Binder design against a Burkholderia GAF domain

A tyrosine in a loop, with a phenylalanine just before it and an aspartate two places after, is the landmark of this site on a GAF domain-containing protein from Burkholderia ubonensis. The binder is a helical miniprotein of 63 residues. All structures and changes in binding here are computed, and none is measured.

Target: MSTANDWFKHVEDAFQRTVGHRLFTAMRIVASGGEAERIYSNDERAYPLTGRKPMLRDAWYTRVVVEQRSFLARQPDEFRAFYADHEKIVAMGLGSAINVPVIHDGHVLGTINLLDRCHAYAESVLPTCERLAHGAVQAFLSAAAGSGK

Starting binder: MRRLTESERRKFRRLLRELLVRLTGNPAFARVAVAAMTDEEVVKTLAFLRRGGDDAIDYFDPV

Predicted complex (target, then binder):
């Protein structure tokens, strides 16, 4: 976890200073948008890094991957249909979430994921998140080079 | 994509719920997730998840 992890650490620090989070993860989207893997986590006990896993083609996918728009859930009812581990999230004291697409050359490289207590996030923060996520392009490119893709 | 018949709609949603229960261990999530999908989303998801065959044992949660 050399260069890519260092890049993600810097990205996380920028998000913490401006938006705030308790859980911060990054997922890389691969295989022409069919699979994802968690490549960074600030809480590896709860959310360890993973290998490639298939993605659902639900309304979340359409919004984030196809339409390249941030997903915001202000409370658990708003992510319960999309996050299978929503009960674990709530048990951790988390209740709001943002998935921010990282866009490069017209494609979503992956997402930056922020979670915090219920009602910590509102739509007004999304433009800031999207600007900061652009700063993560190099982190995602470094991760792809290190993994052989 | 052509429209599904009512029989196809019920069948595909049942298959996807069963698959999601196997993948997540969470029947309540499976029910809520499939209920929130359009017919097109159900068919597309089945197509992608079934590429791993009946042995698909995992899927990526967006966290």
């Amino acid at each position: 976890m050399s260069t890519a992890n260092d890049w993600f650490k810097h990205v996380e620090d920028a998000f913490q200073r401006t938006v705030g989070h308790r859980l911060f993860t990054a997922m890389r989207i691969v295989a022409s948008g069919g699979e994802a893997e968690r490549i960074y986590s600030n809480d590896e006990r709860a959310y360890p890094l993973t290998g490639r896993k298939p993605m659902l083609r639900d309304a979340w996918y359409t919004r984030v991957v196809v339409e390249q728009r941030s997903f915001l859930a202000r409370q658990p009812d708003e992510f319960r249909a999309f996050y299978a581990d929503h009960e674990k999230i709530v048990a951790m004291g988390l209740g709001s979430a943002i998935n921010v697409p990282v866009i490069h050359d017209g494609h979503v490289l992956g997402t930056i994921n922020l979670l915090d207590r219920c009602h910590a996030y509102a739509e007004s923060v999304l433009p800031t998140c999207e600007r900061l996520a652009h700063g993560a392009v190099q982190a995602f490119l470094s991760a792809a080079a290190g993994s052989g893709k | 994509m052509r429209r599904l018949t009512e029989s196809e709609r019920r069948k595909f949603r049942r298959l996807l719920r069963e698959l999601l229960v196997r993948l997540t261990g969470n029947p309540a999530f499976a029910r809520v997730a499939v209920a929130a999908m359009t017919d097109e989303e159900v068919v597309k998801t089945l197509a992608f998840l079934r590429r791993g065959g009946d042995d698909a044992i995992d899927y990526f949660d967006p966290v």

That tyrosine is the target's Y83, and the binder's C-terminal tail starts out against it. Each candidate is built on the incumbent, the best design so far, and compared with it.

The first candidate is N26→V + E41→Q. The binder's N26 hydrogen-bonds to the backbone of target A84, while E41 lies against target R57 and D58 and bonds to the A59 backbone. The complex is predicted to form less readily. No reliable placement emerges. Valine's side chain cannot replace the asparagine's hydrogen bond, which may matter, but the mutations are not separated.

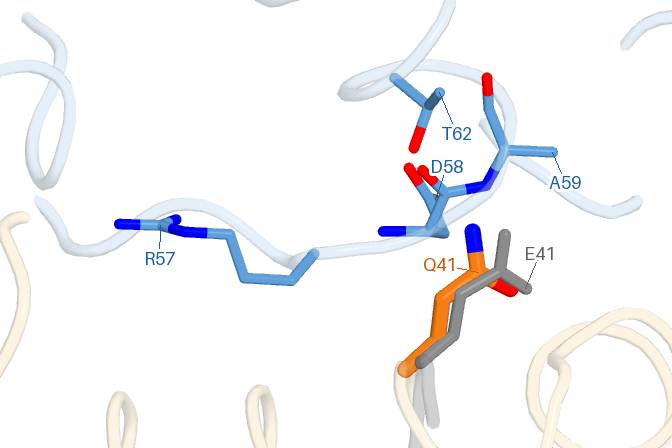
E41→Q overlaid on the earlier pose near target R57, D58 and A59, with the old side chain gray, the new one orange and target residues blue. Throughout, dashed lines are the polar contacts of just the one model drawn; the text follows the consensus of the predictions, so the two can differ.

Next is E41→S + L49→M, removing the same glutamate and a leucine that rests on target P54. This candidate is expected to bind about as well as the incumbent and is not kept. Neither new residue holds a lasting contact, while N26 gains hydrogen bonds around target R80, Y83 and H86. The original contacts of both positions seem dispensable.

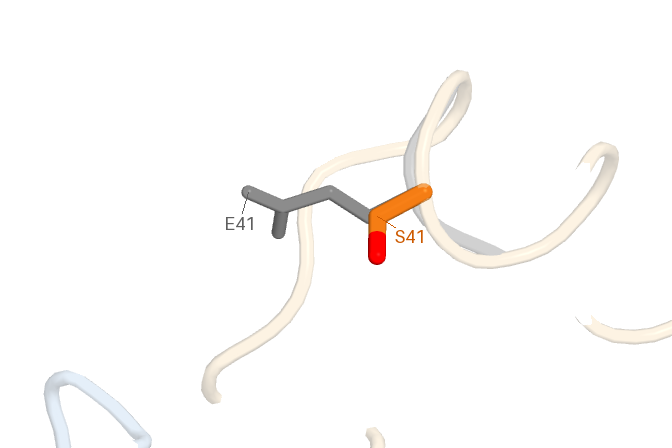
E41→S, with the old binder overlaid on the new pose and no target residue near enough to draw.

F29→D + A33→M alters the second helix, where F29 lies across target A81 through A84 and A33 only grazes A81. Per the model, the pair probably lowers affinity. The binder finds no dependable position. A carboxylate on this largely nonpolar patch is a plausible cause, though the methionine may contribute.

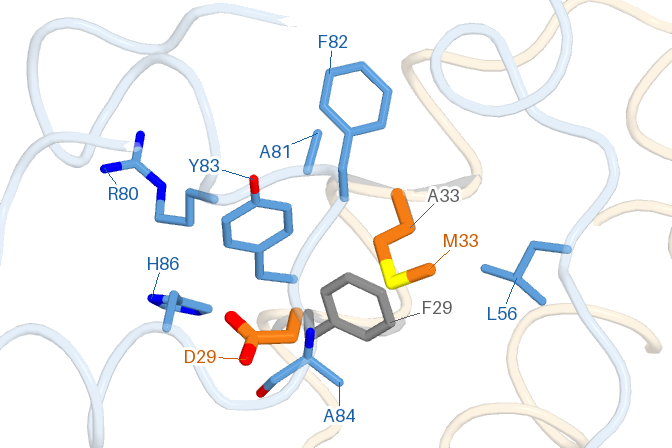
F29→D + A33→M overlaid on the earlier pose, near target L56 and A81 through A84.

In E41→Q + V63→I, the glutamate beside target R57 and D58 changes along with the terminal valine, which touches target Y47, Y83 and L115 and bonds to R38 through its backbone. The complex is predicted to form far more readily, and this becomes the incumbent. The pose shifts. I63 keeps the valine's partners, reaches target N113 and adds a backbone bond to T25, while Q41 has no stable contact. N26 now also bonds to the backbone of target R80 and Y83. An extra methylene may fill the pocket better, but neither mutation is tested alone.

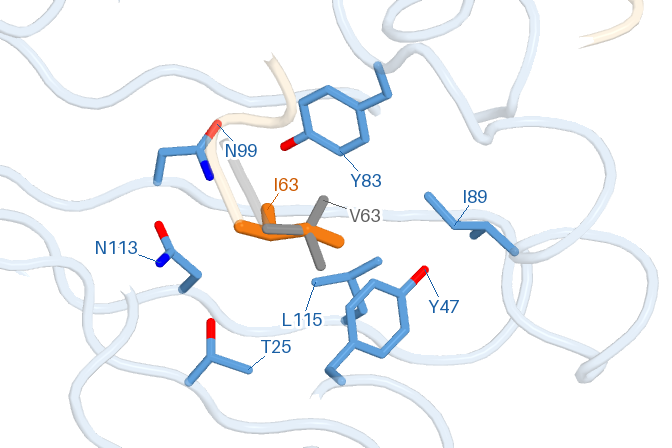
V63→I among target T25, Y47, Y83, N113 and L115.

G25→K + D58→Y + Y59→W follows. The binder's G25 skims target E87, its D58 makes a backbone bond to target K53, and its Y59 rests on K53 and P54. Predicted binding is about the same, so the incumbent stays. K25 meets target E87, Y58 keeps the backbone bond and reaches K88, and W59 covers the same residues as the tyrosine. Another aromatic ring appears acceptable at 59.

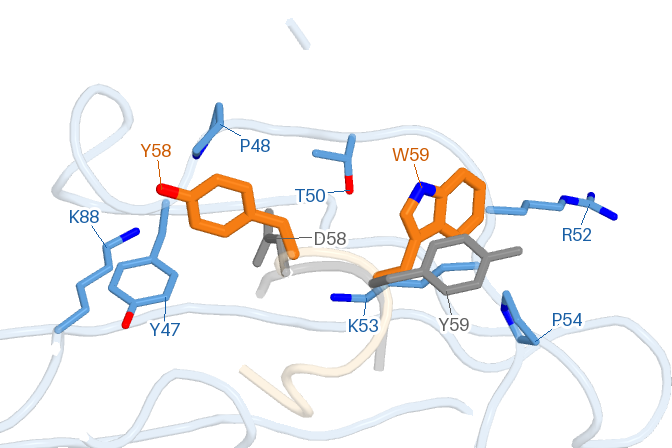
D58→Y + Y59→W beside target K53, P54 and K88.

V32→I + Y59→Q replaces a valine against target F82 and the tyrosine over K53 and P54. The model suggests much lower affinity. There is no trustworthy pose to inspect, so either crowding at 32 or loss of the ring could be responsible.

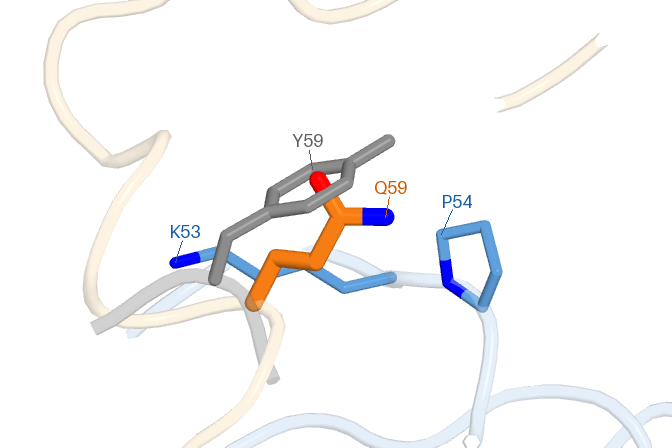
Y59→Q beside target K53 and P54.

Y59→Q then comes alone, again at the contact with target K53 and P54. The complex is expected to form far less readily. Glutamine hardly reaches either residue, and I63 loses its backbone bond to target T25. This mutation is enough for a large loss, probably because a flexible amide cannot offer the proline and the lysine's aliphatic stem the broad face of a ring.

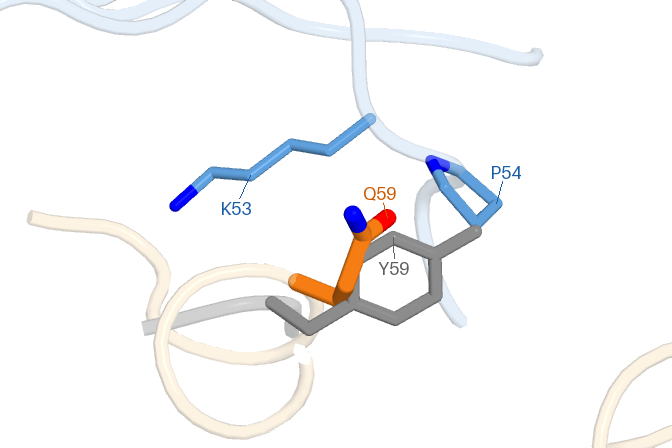
Y59→Q with target K53 and P54.

V32→F + A56→V enlarges the valine on target F82 and an alanine with no regular partner. The candidate is predicted to bind more loosely. F32 lies on target R80 and A81, V56 meets P54, and the pose moves, costing N26 its bonds to the R80 and Y83 backbone. The added bulk may push the binder out of register.

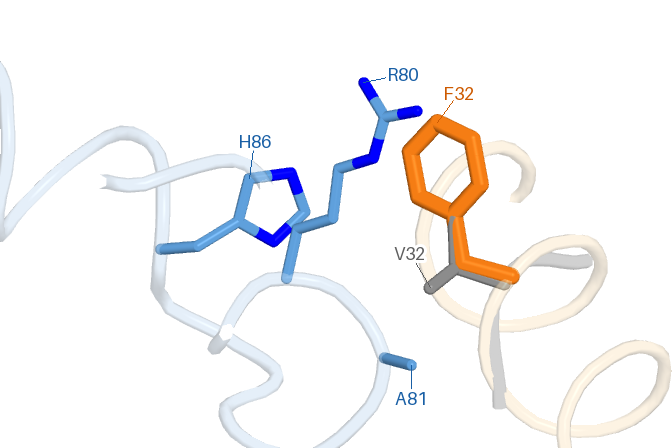
V32→F near target R80, A81 and H86, with the old binder overlaid on the new pose.

N26→L changes only the asparagine that bonds to the backbone of target R80, Y83 and A84. Per the model, affinity probably falls sharply. No convincing arrangement is found. Leucine is similar in size but has no side-chain donor or acceptor, so the site likely needs the amide's hydrogen bonds. That reading also fits the earlier valine.

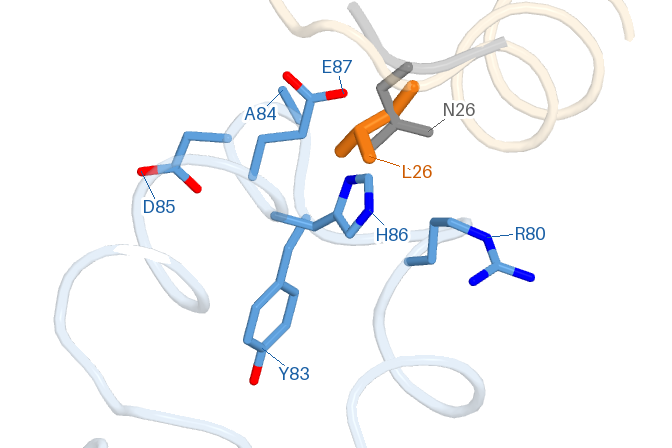
N26→L overlaid on the earlier pose, near target R80, Y83 and A84.

In F29→L + P62→K, the outgoing phenylalanine touches target L56, A81, F82 and A84, and the proline sits against target W60 and Y83. The complex is predicted to form much less readily. The binder's placement is uncertain. Leucine offers less surface and lysine brings charge to an aromatic neighborhood, and either could account for the loss.

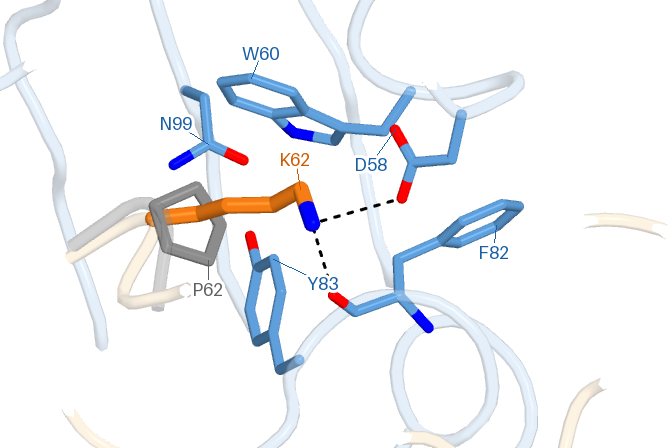
P62→K near target W60, F82 and Y83.

A36→G + I63→M trims the binder's alanine against target D58 and swaps the isoleucine held by target Y47, Y83, N113 and L115. Modelled binding is far looser. G36 only brushes target D58 and A59, while M63 keeps all the isoleucine's partners. The contacts explain little of so large a drop. Glycine may loosen the helix, or methionine may fill the pocket less snugly.

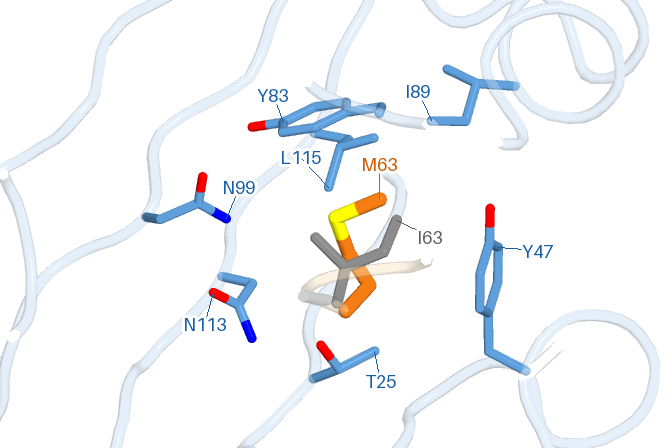
I63→M among target Y47, Y83, N113 and L115.

D61→S replaces a binder aspartate that bonds to the backbone of target A84 and lies close to target D85. The model points to higher affinity, and the serine is carried forward. S61 hydrogen-bonds to D85 and, through its backbone, to target K53. The likely benefit is relief of repulsion between neighboring carboxylates, with a small polar group left to make hydrogen bonds.

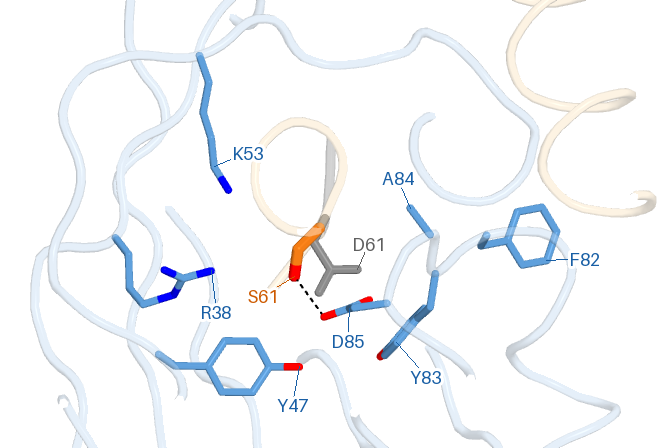
D61→S near target R38, K53, A84 and D85.

Next comes A33→M + A36→E + D58→S. The binder's A33 grazes target L56 and its A36 touches target R57 and D58. Its own D58 now forms a salt bridge with target R38, besides the backbone bond to K53. The complex is expected to form far less readily. The pose changes, with M33 and E36 both on target P54 and S58 against Y47, bonding to R38 through its backbone. N26 loses its bonds to target R80 and Y83. Larger helix residues and the missing salt bridge may both play a part.

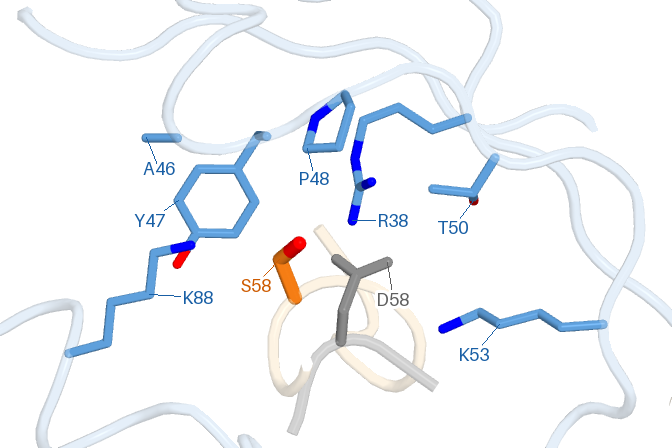
D58→S near target R38, Y47 and K53.

A36→E + D58→N revisits the alanine on target R57 and D58 and the aspartate paired with target R38. The prediction is for much looser binding. No pose can be trusted. Glutamate could be repelled by the target's D58, and asparagine cannot form the salt bridge. Both kinds of change also occur in the previous candidate, so they remain entangled.

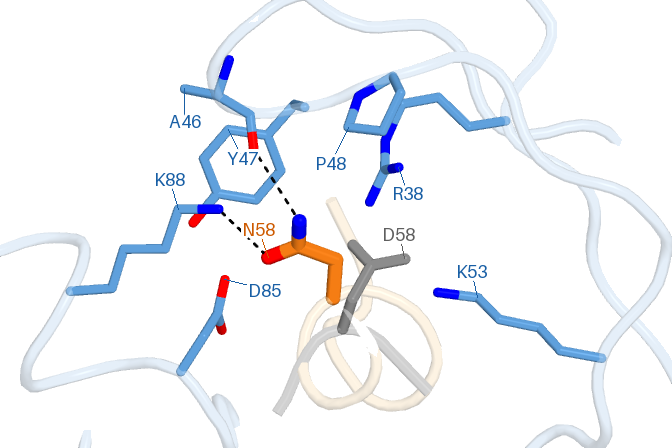
D58→N near target R38, Y47 and K53.

L23→Y + I57→L + P62→F changes a leucine with no persistent contact, an isoleucine on target D85, and the proline against target W60 and Y83. Per the model, the combination probably boosts affinity, and all three mutations enter the incumbent. Y23 stays clear of the target and L57 remains on D85. F62 lies against a different patch, target A36, K53, P54 and M55. The binder's D58 gains a bond to target T50, though S61 loses its bond to D85 and I63 its bond to T25. The ring's new packing is the most visible explanation, but it is not isolated.

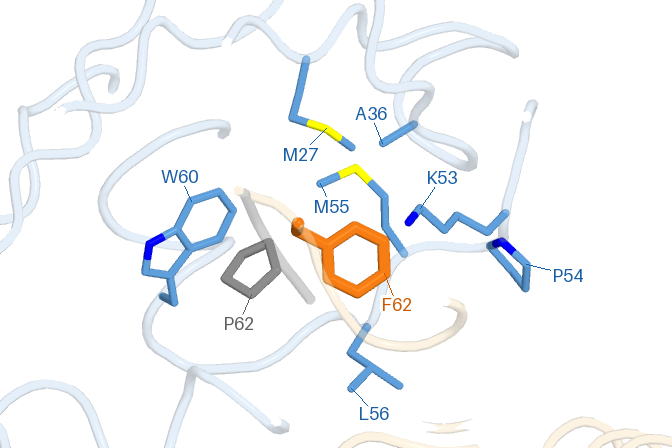
P62→F beside target A36, K53, P54 and M55.

In Y59→W + F60→Y + S61→R, the tyrosine covers target K53 and P54, the phenylalanine rests on L56, and the serine bonds to R38 and, by its backbone, K53. The complex is predicted to form much less readily. W59 keeps its partners, Y60 merely skims target A84, and R61 touches D85 but comes near the like charge of K88. The binder's D58 loses its hydrogen bonds to target T50 and K53. Tryptophan was tolerated earlier, so the changes at 60 and 61 are the likelier causes.

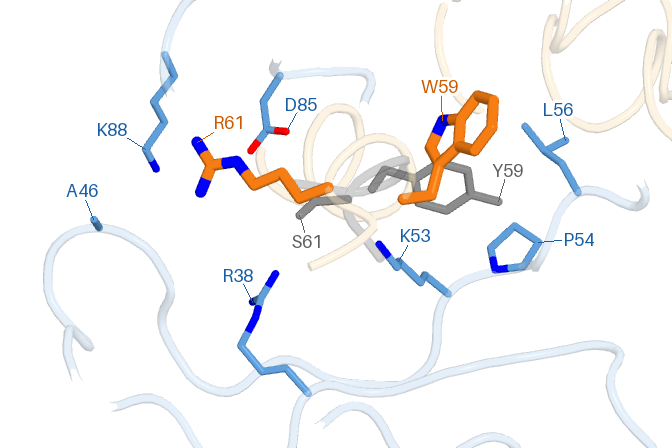
S61→R + Y59→W near target K53, P54, D85 and K88.

M37→V changes the methionine that lies against target L56. The candidate is expected to bind far more loosely. Valine scarcely reaches the leucine, and a new bond from N26 to target H86 does not make up the difference. This loop position seems to need methionine's length as well as its nonpolar character.

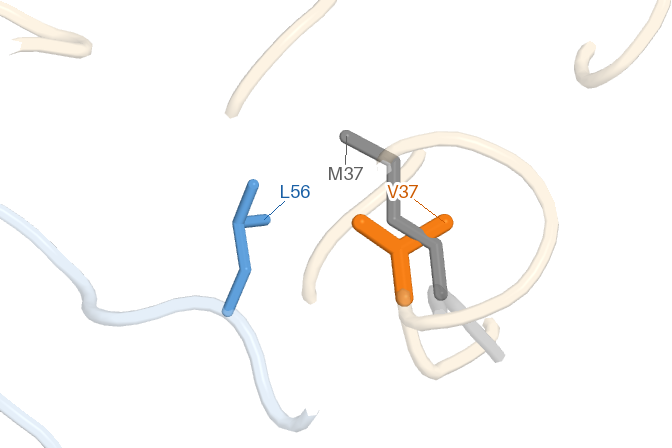
M37→V beside target L56.

A36→K + L57→K replaces the binder's alanine on target D58 and its leucine on target D85. The model indicates much lower affinity. No settled pose results, although each lysine is placed where an aspartate is available. The long charged chains may not fit these close contacts, but their effects cannot be told apart.

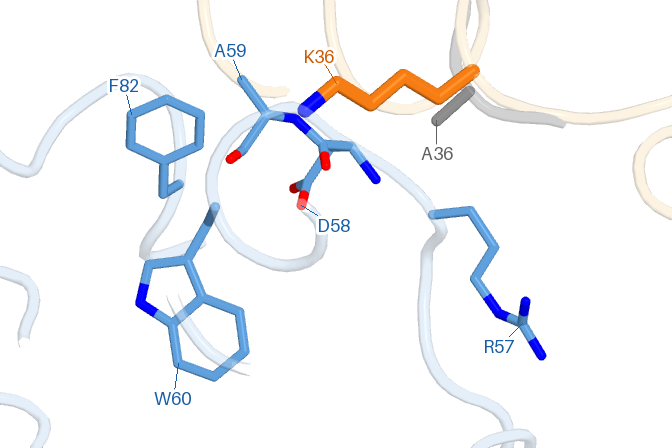
A36→K overlaid on the earlier pose, near target R57, D58 and W60.

The best design overall is the incumbent carrying L23→Y + E41→Q + I57→L + D61→S + P62→F + I63 in place of V63. It is predicted to bind far better than the starting binder, and its interface is modelled with confidence.

Final binder: MRRLTESERRKFRRLLRELLVRYTGNPAFARVAVAAMTDEQVVKTLAFLRRGGDDALDYFSFI

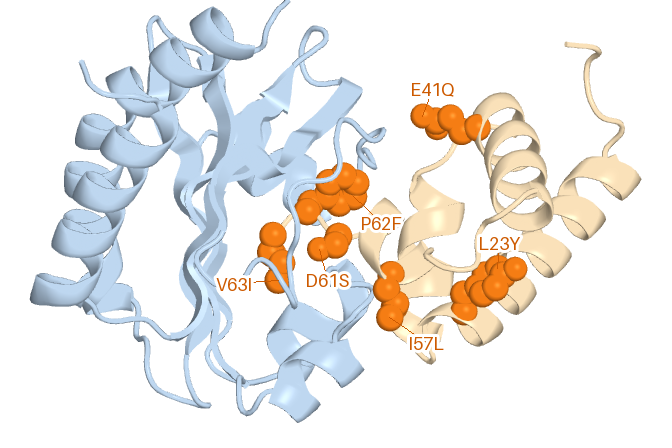
The final complex, with the target pale blue, the binder pale orange and side chains that differ from the start as orange spheres.

The clearest preferences in these predictions come from single mutations. They favor asparagine at binder position 26, bonding to the backbone of target R80, Y83 and A84, and an aromatic ring at 59 over target K53 and P54. They also favor methionine's reach from 37 to target L56, and a small, uncharged polar residue at 61, near target R38, K53 and D85.

With less certainty, because the evidence comes from combined mutations, the predictions favor isoleucine at 63 in the pocket of target Y47, Y83, I89, N113 and L115. They favor phenylalanines at 29, 60 and 62 around the target's P54 to L56 loop and, for F29, A81 to A84. Valine suits 32 and alanine suits 36. Aspartate at 58 pairs with target R38 and K53, although tyrosine was tolerated there in an earlier incumbent. Positions 41 and 49 appear to contribute little.

The predictions argue against a nonpolar residue at 26, a shorter side chain at 37 and loss of the ring at 59. They also disfavor charge at 61 and, more tentatively, added bulk or charge on the face of the second helix that meets the target.